Researcher: The target is a CdiI immunity protein domain-containing protein from Neisseria, possibly just one domain of it: MKKDFIVYGQEQRDIVAGGISAVAAVLLEGSEESKRSLLFCLDYYLDPYYGCLHPDSDGIFILLQQCFLTEPSSEVRADIMQLLSDYCDCPLDVLRRYLPDVPKEWREDVLRLLAEP

The starting design is a 71-residue minibinder: QVVFEFRDLNGKLYLASASDGREQYILARAAQRFEAFRKLREKGASPEEIQKFLNYHRRALKRFEEFLEKQ

Where do they meet?

Modeller: All the structures and outcomes here are computational predictions, not measurements. The binder mainly uses two helices. Its arginines face an acidic target surface that includes D43, E75, D79 and D86. Alongside lie two less polar target patches, one formed by F5, I6 and F40, the other by Y44, Y49 and Y50.

Researcher: Binder R22, in the first helix, forms salt bridges with target E75 and D79, rests against A78 and hydrogen-bonds to Q82. How does R22P alter predicted binding?

Modeller: It erodes it. Proline only grazes target R36. Losing the salt bridges and hydrogen bonds probably outweighs any relief from removing a positive charge near R36.

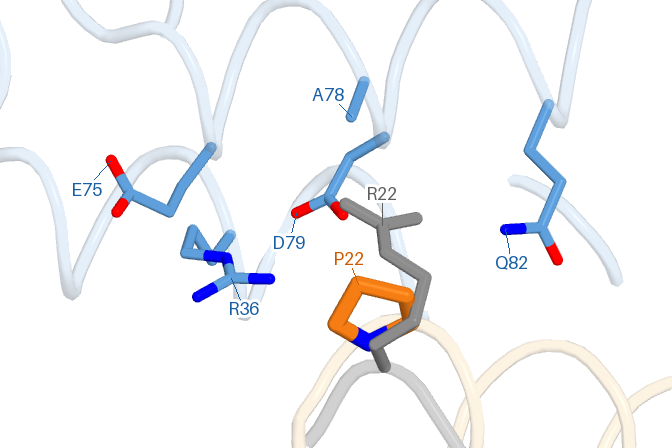
R22P, with the old side chain gray, the new one orange, and target R36, E75, A78, D79 and Q82 blue. Each close-up shows one of several predicted models, with close polar atoms joined by dashes; a bond that most other predictions lack is treated as absent in the text.

Researcher: Binder H57, in the second helix, hydrogen-bonds to target D47 and touches Y49. Does H57L do anything to modelled binding?

Modeller: Yes, it weakens it. Leucine gives up both partners and leans on target Y87. Its side chain cannot hydrogen-bond, which may make it a poor neighbour for D47.

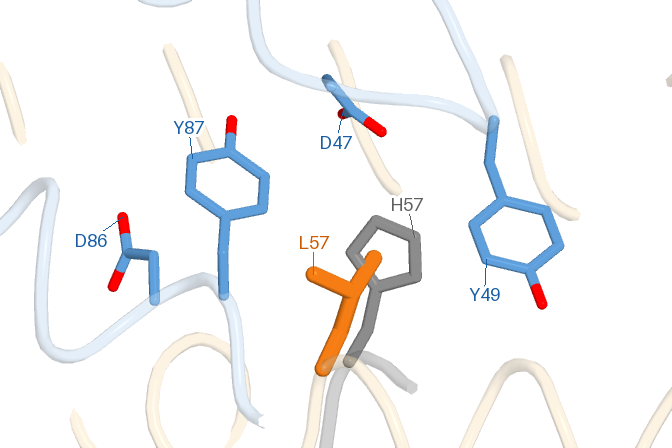
H57L beside target D47, Y49, D86 and Y87.

Researcher: In the same helix, binder F53 lies against target Y49. Would one expect the F53Y mutant to bind less well than the best design so far?

Modeller: Yes, weaker binding is expected. Tyrosine still meets Y49, but binder H57 loses touch with that ring, and binder R33 trades its salt bridge with target D86 for one with D43. The added hydroxyl may unsettle the local packing.

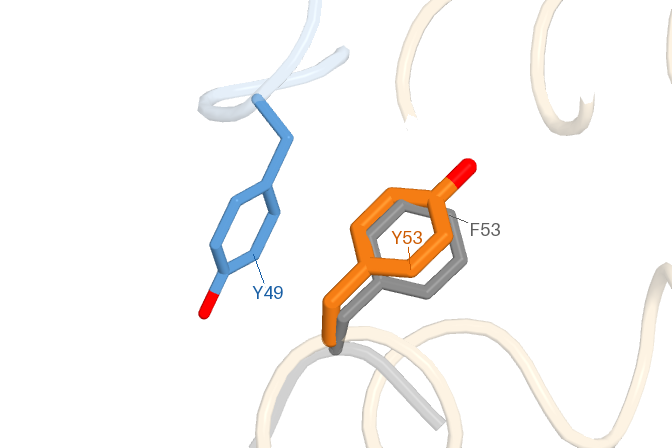
F53Y beside target Y49.

Researcher: Binder R59, also in the second helix, pairs with target E116 and hydrogen-bonds to the backbone of S85. Does R59M leave predicted affinity intact?

Modeller: No, predicted affinity drops. Methionine still touches E116 but makes neither polar bond, suggesting that arginine's charged tip matters beyond its reach.

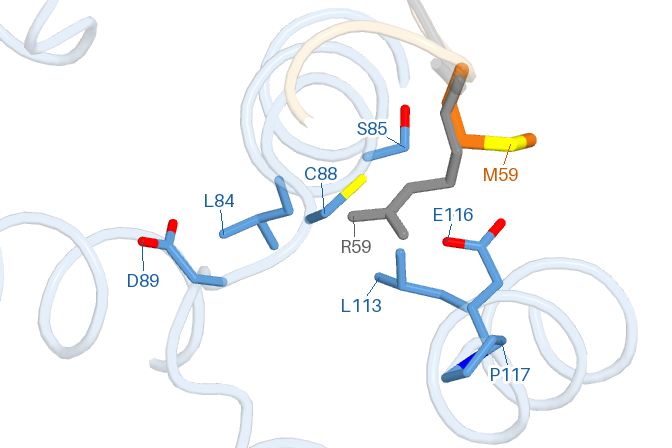
R59M with nearby target residues, including S85, C88 and E116.

Researcher: Binder E35, in the first helix, has no consistent partner on the target. Is E35K predicted to bind less or more avidly?

Modeller: About equally. Lysine finds no lasting partner either, so the reversed charge probably sits too far from the target's acids to matter. The change is not kept.

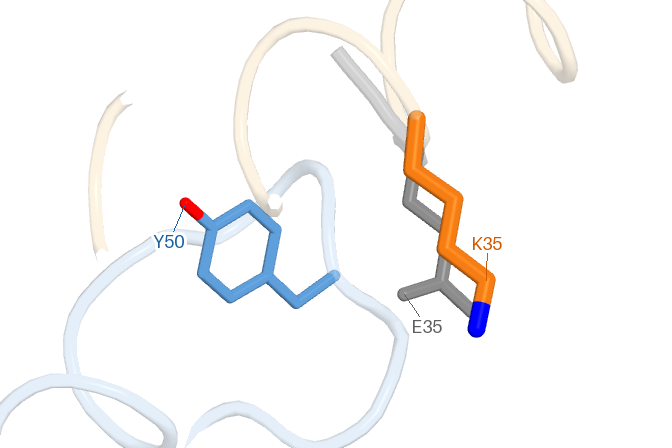
E35K with target Y50.

Researcher: Binder Y25, in the first helix, contacts target F40, D43 and D79 and hydrogen-bonds to the backbone of L39. Is computed binding preserved, improved or reduced after Y25S?

Modeller: Roughly preserved, and tyrosine stays. Serine retains the F40 contact and hydrogen-bonds to target Q82, perhaps offsetting the lost ring. The bond to L39 appears dispensable.

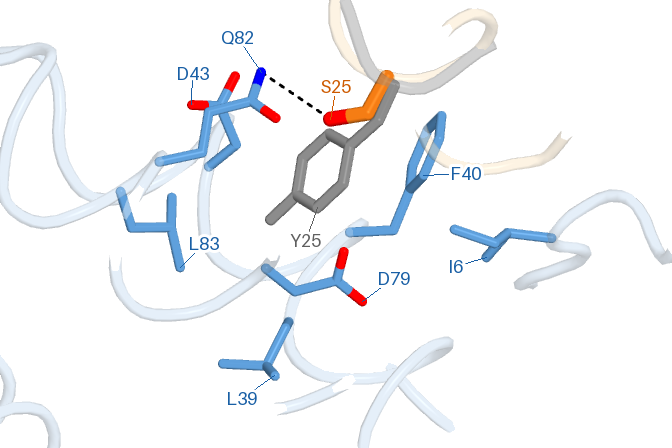
Y25S among target residues including L39, F40, D43, D79 and Q82.

Researcher: R22M replaces the binder arginine that pairs with target E75 and D79 by a long, uncharged side chain. What does that do to predicted binding?

Modeller: It weakens it. Methionine lies against target A78 and Q82, but the salt bridges are gone. Since methionine suits helices, the earlier proline result probably reflects more than a backbone effect.

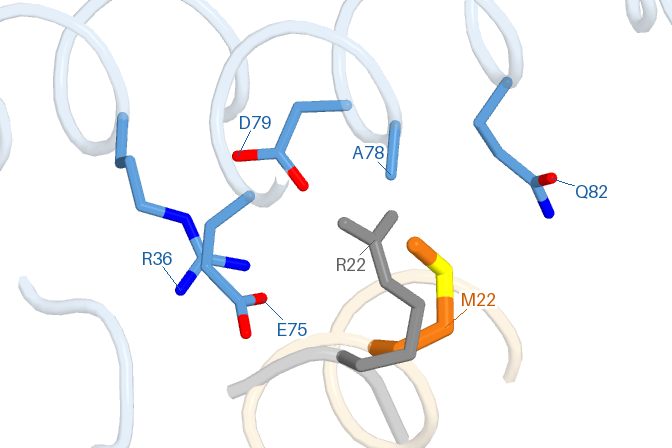
R22M beside target R36, E75, A78, D79 and Q82.

Researcher: Binder A18, in the second strand, just brushes target F5. Does A18F affect modelled binding at all?

Modeller: Yes, it reduces it. Phenylalanine makes fuller contact with F5, while binder R22 loses its packing against target D79. That trade may be unfavorable, though the contacts give no clear explanation.

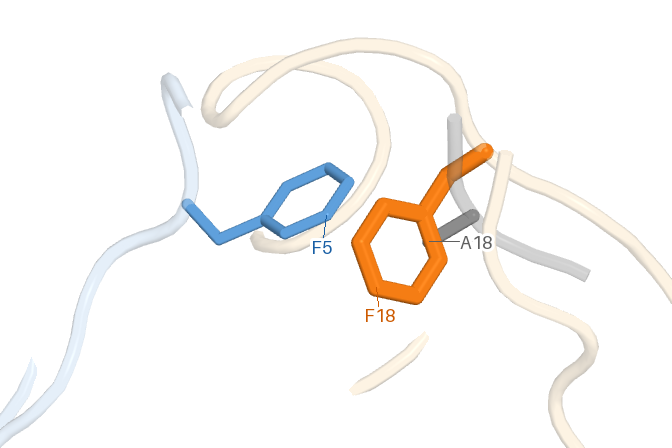
A18F beside target F5.

Researcher: Binder S19, in the adjoining loop, also skims target F5. Should one anticipate poorer binding from S19Y?

Modeller: Yes, poorer binding is anticipated. Tyrosine makes only glancing contact with target D4 and F5, and binder V2 comes away from F5. The ring seems to disturb existing packing without replacing it.

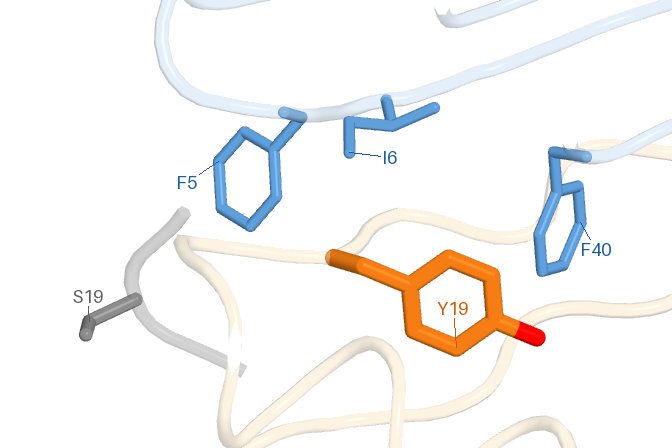
S19Y with target F5, I6 and F40, the old binder laid onto the new pose.

Researcher: Binder R33, in the first helix, forms a salt bridge with target D86 and a hydrogen bond with Y87. Does predicted affinity survive R33I?

Modeller: Yes, it is about intact, though the change is not adopted. Isoleucine has no regular target contact, but binder R29 shifts from target D43 to D47 and Y87, which may compensate.

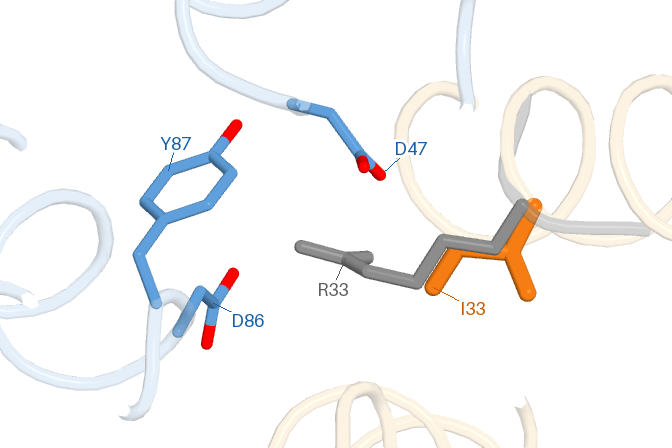
R33I with target D47, D86 and Y87.

Researcher: R33V replaces that same partner of target D86 and Y87 with a still smaller residue. Is this mutant modelled to bind less or more tightly than the best design so far?

Modeller: About as tightly, so arginine remains. Valine also stays clear of the target, and binder R29 again picks up D47 and Y87. Both results suggest that a neighbouring arginine can cover for R33.

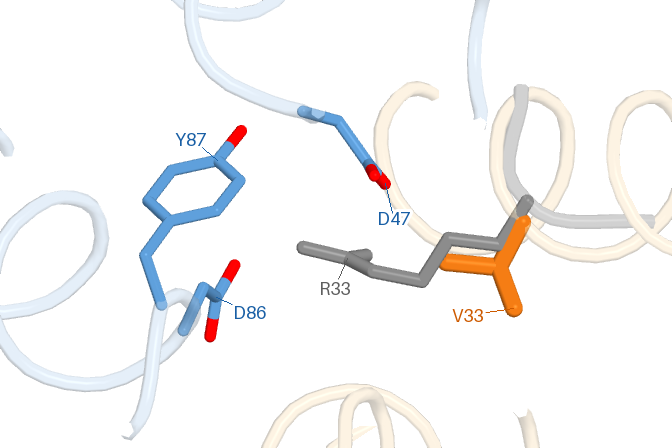
R33V with target D47, D86 and Y87.

Researcher: Back at binder H57, which meets target D47 and Y49, is predicted binding preserved, improved or reduced by H57R?

Modeller: Greatly reduced. Arginine forms a salt bridge with D47 and still touches Y49, so the contacts do not explain the loss. Together with the leucine result, it suggests that histidine's compact, polar ring fits in a way that neither charge nor hydrophobicity alone reproduces.

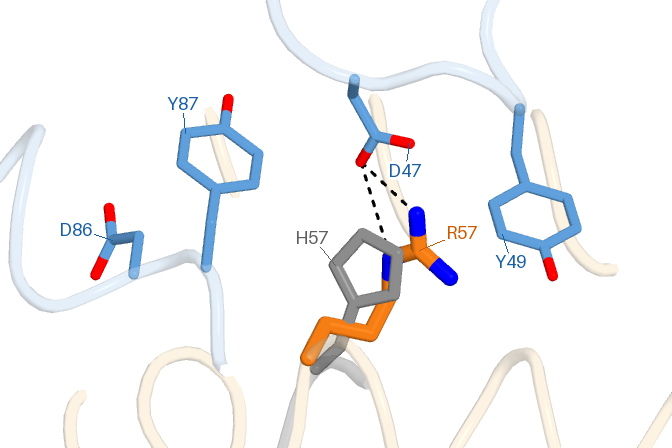
H57R beside target D47, Y49, D86 and Y87.

Researcher: Binder R22 pairs with target E75 and D79 but also sits near the positive R36. How does reversing its charge with R22E alter computed binding?

Modeller: It erodes it. Glutamate scarcely reaches R36 and loses the acidic partners. Proline, methionine and glutamate all forfeit those salt bridges, the likeliest common cause.

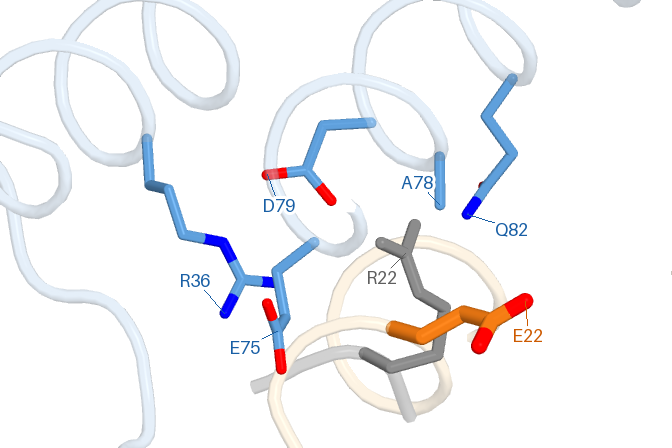
R22E beside target R36, E75, A78, D79 and Q82.

Researcher: Binder R29, in the first helix, bridges target D43 and D86 and rests on L83. Does R29E make any difference to predicted binding?

Modeller: Yes, it weakens it. Glutamate hydrogen-bonds to target Q82 but puts a negative charge near D43 and D86, probably turning attraction into repulsion. The starting design is still the best so far.

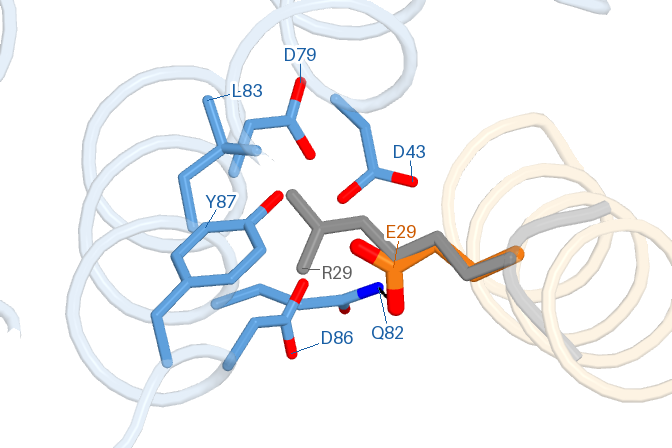
R29E among target residues including D43, Q82, L83 and D86.

Researcher: Further along that helix, binder A36 touches target Y49 and Y50. Would one expect A36V to bind less well?

Modeller: No, better binding is expected, and the change is carried forward. Valine meets the same tyrosines, plausibly filling the space against their rings more fully. The gain comes despite lost contacts elsewhere, including that of binder H57 with Y49.

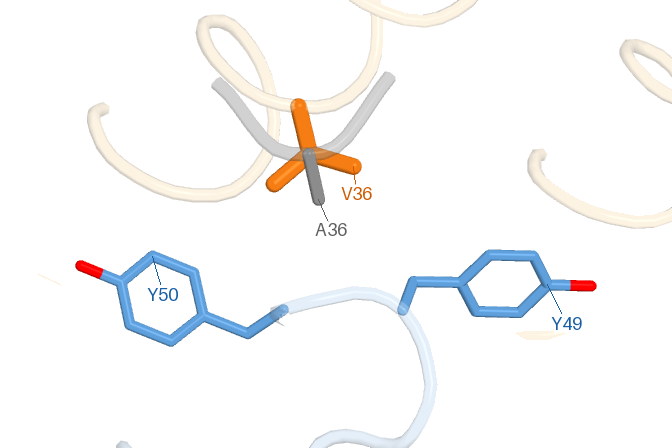
A36V beside target Y49 and Y50.

Researcher: In the design carrying V36, binder G21, early in the first helix, makes a backbone-to-backbone hydrogen bond with target D4. Does G21S leave modelled affinity intact?

Modeller: No, modelled affinity falls, so glycine stays. Serine touches target I6 and hydrogen-bonds to R36, but the D4 bond disappears. Binder Y25 also loses its hold on target D43. Those losses may outweigh the gains.

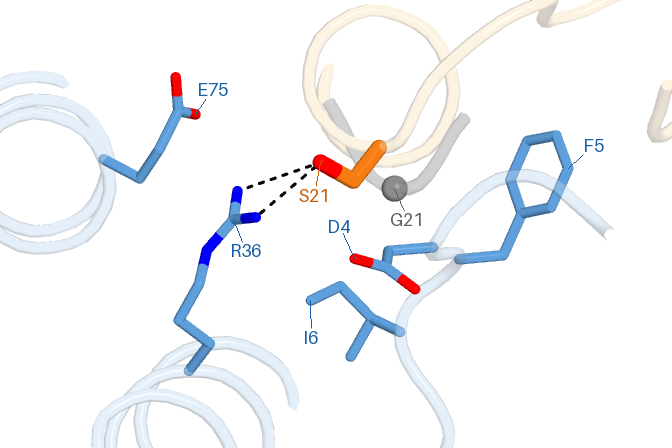
G21S with target D4, F5, I6, R36 and E75.

Researcher: In the best design so far, binder Y25 contacts target F40, D43, D79 and Q82, with a hydrogen bond to D43. Is Y25W predicted to bind less or more avidly?

Modeller: More avidly, and it is kept alongside A36V. Tryptophan preserves the D43 bond and the F40 and D79 contacts while reaching target I6, L39 and L83. Its broad ring probably covers hydrophobic surface that both tyrosine and serine leave underused, while its ring NH can serve the acid.

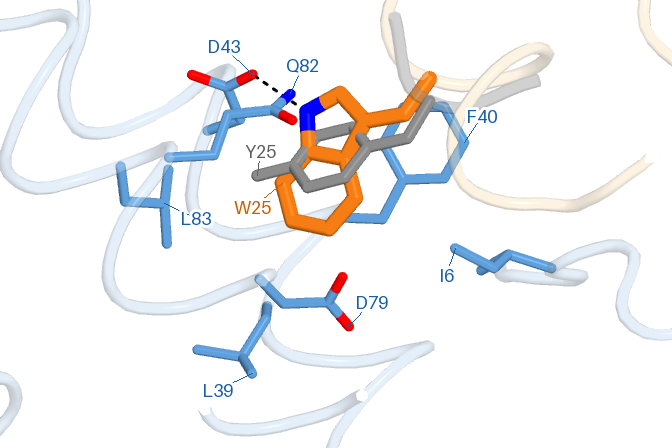
Y25W among target I6, L39, F40, D43, D79, Q82 and L83.

Researcher: With W25 in place, binder G21 still bonds to the backbone of target D4. Is predicted binding preserved, improved or reduced by G21S here?

Modeller: About preserved, and the change is not kept. Serine again reaches target I6 and R36, but now it also bonds to the D4 backbone, and binder W25 holds on to target D43. That may explain why the same change is tolerated in this setting.

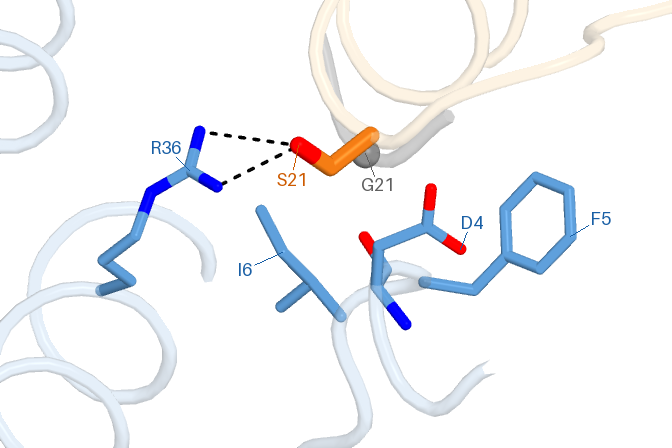
G21S with target D4, F5, I6 and R36.

Researcher: Which design is best overall?

Modeller: The one carrying A36V and Y25W: QVVFEFRDLNGKLYLASASDGREQWILARAAQRFEVFRKLREKGASPEEIQKFLNYHRRALKRFEEFLEKQ

It is predicted to bind far better than the starting design, and its interface is modelled with confidence.

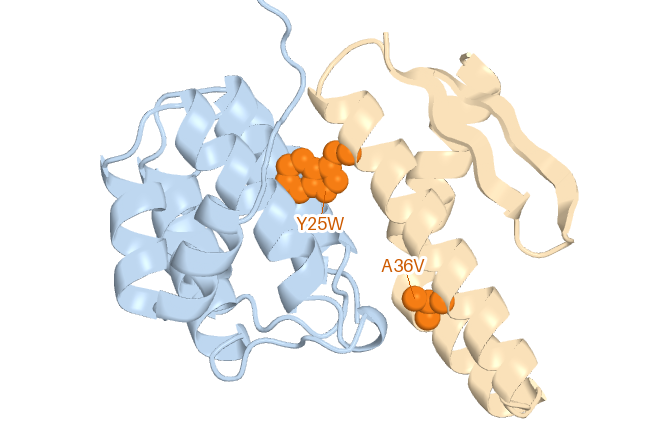
The final complex, with the target pale blue, the binder pale orange, and the changed side chains W25 and V36 as orange spheres.

Researcher: What does this target want from a binder?

Modeller: The predictions favor hydrophobic packing surrounded by well-placed positive charges. At binder position 25 they prefer a large aromatic that can donate a hydrogen bond, spanning target I6, L39, F40 and L83 while bonding to D43. At binder position 36 they prefer valine to alanine, although its contacts with the target tyrosines do not persist in the final model, leaving the reason uncertain.

They favor arginine at binder position 22 for target E75 and D79, at 29 for the acids around D43, and at 59 for E116 and the S85 backbone. Near target Y49, they favor keeping binder F53 and H57. Binder Q24, Q32, Y56 and R63 also line the interface, but no mutant tests them. Binder position 33 tolerates isoleucine or valine, and 35 tolerates lysine, while glycine is the safer choice at 21.

The predictions argue against removing the binder's positive charge at 22 or 59, placing acids at 22 or 29, adding bulky aromatics at 18 or 19, and especially putting arginine at 57, however attractive its salt bridge looks.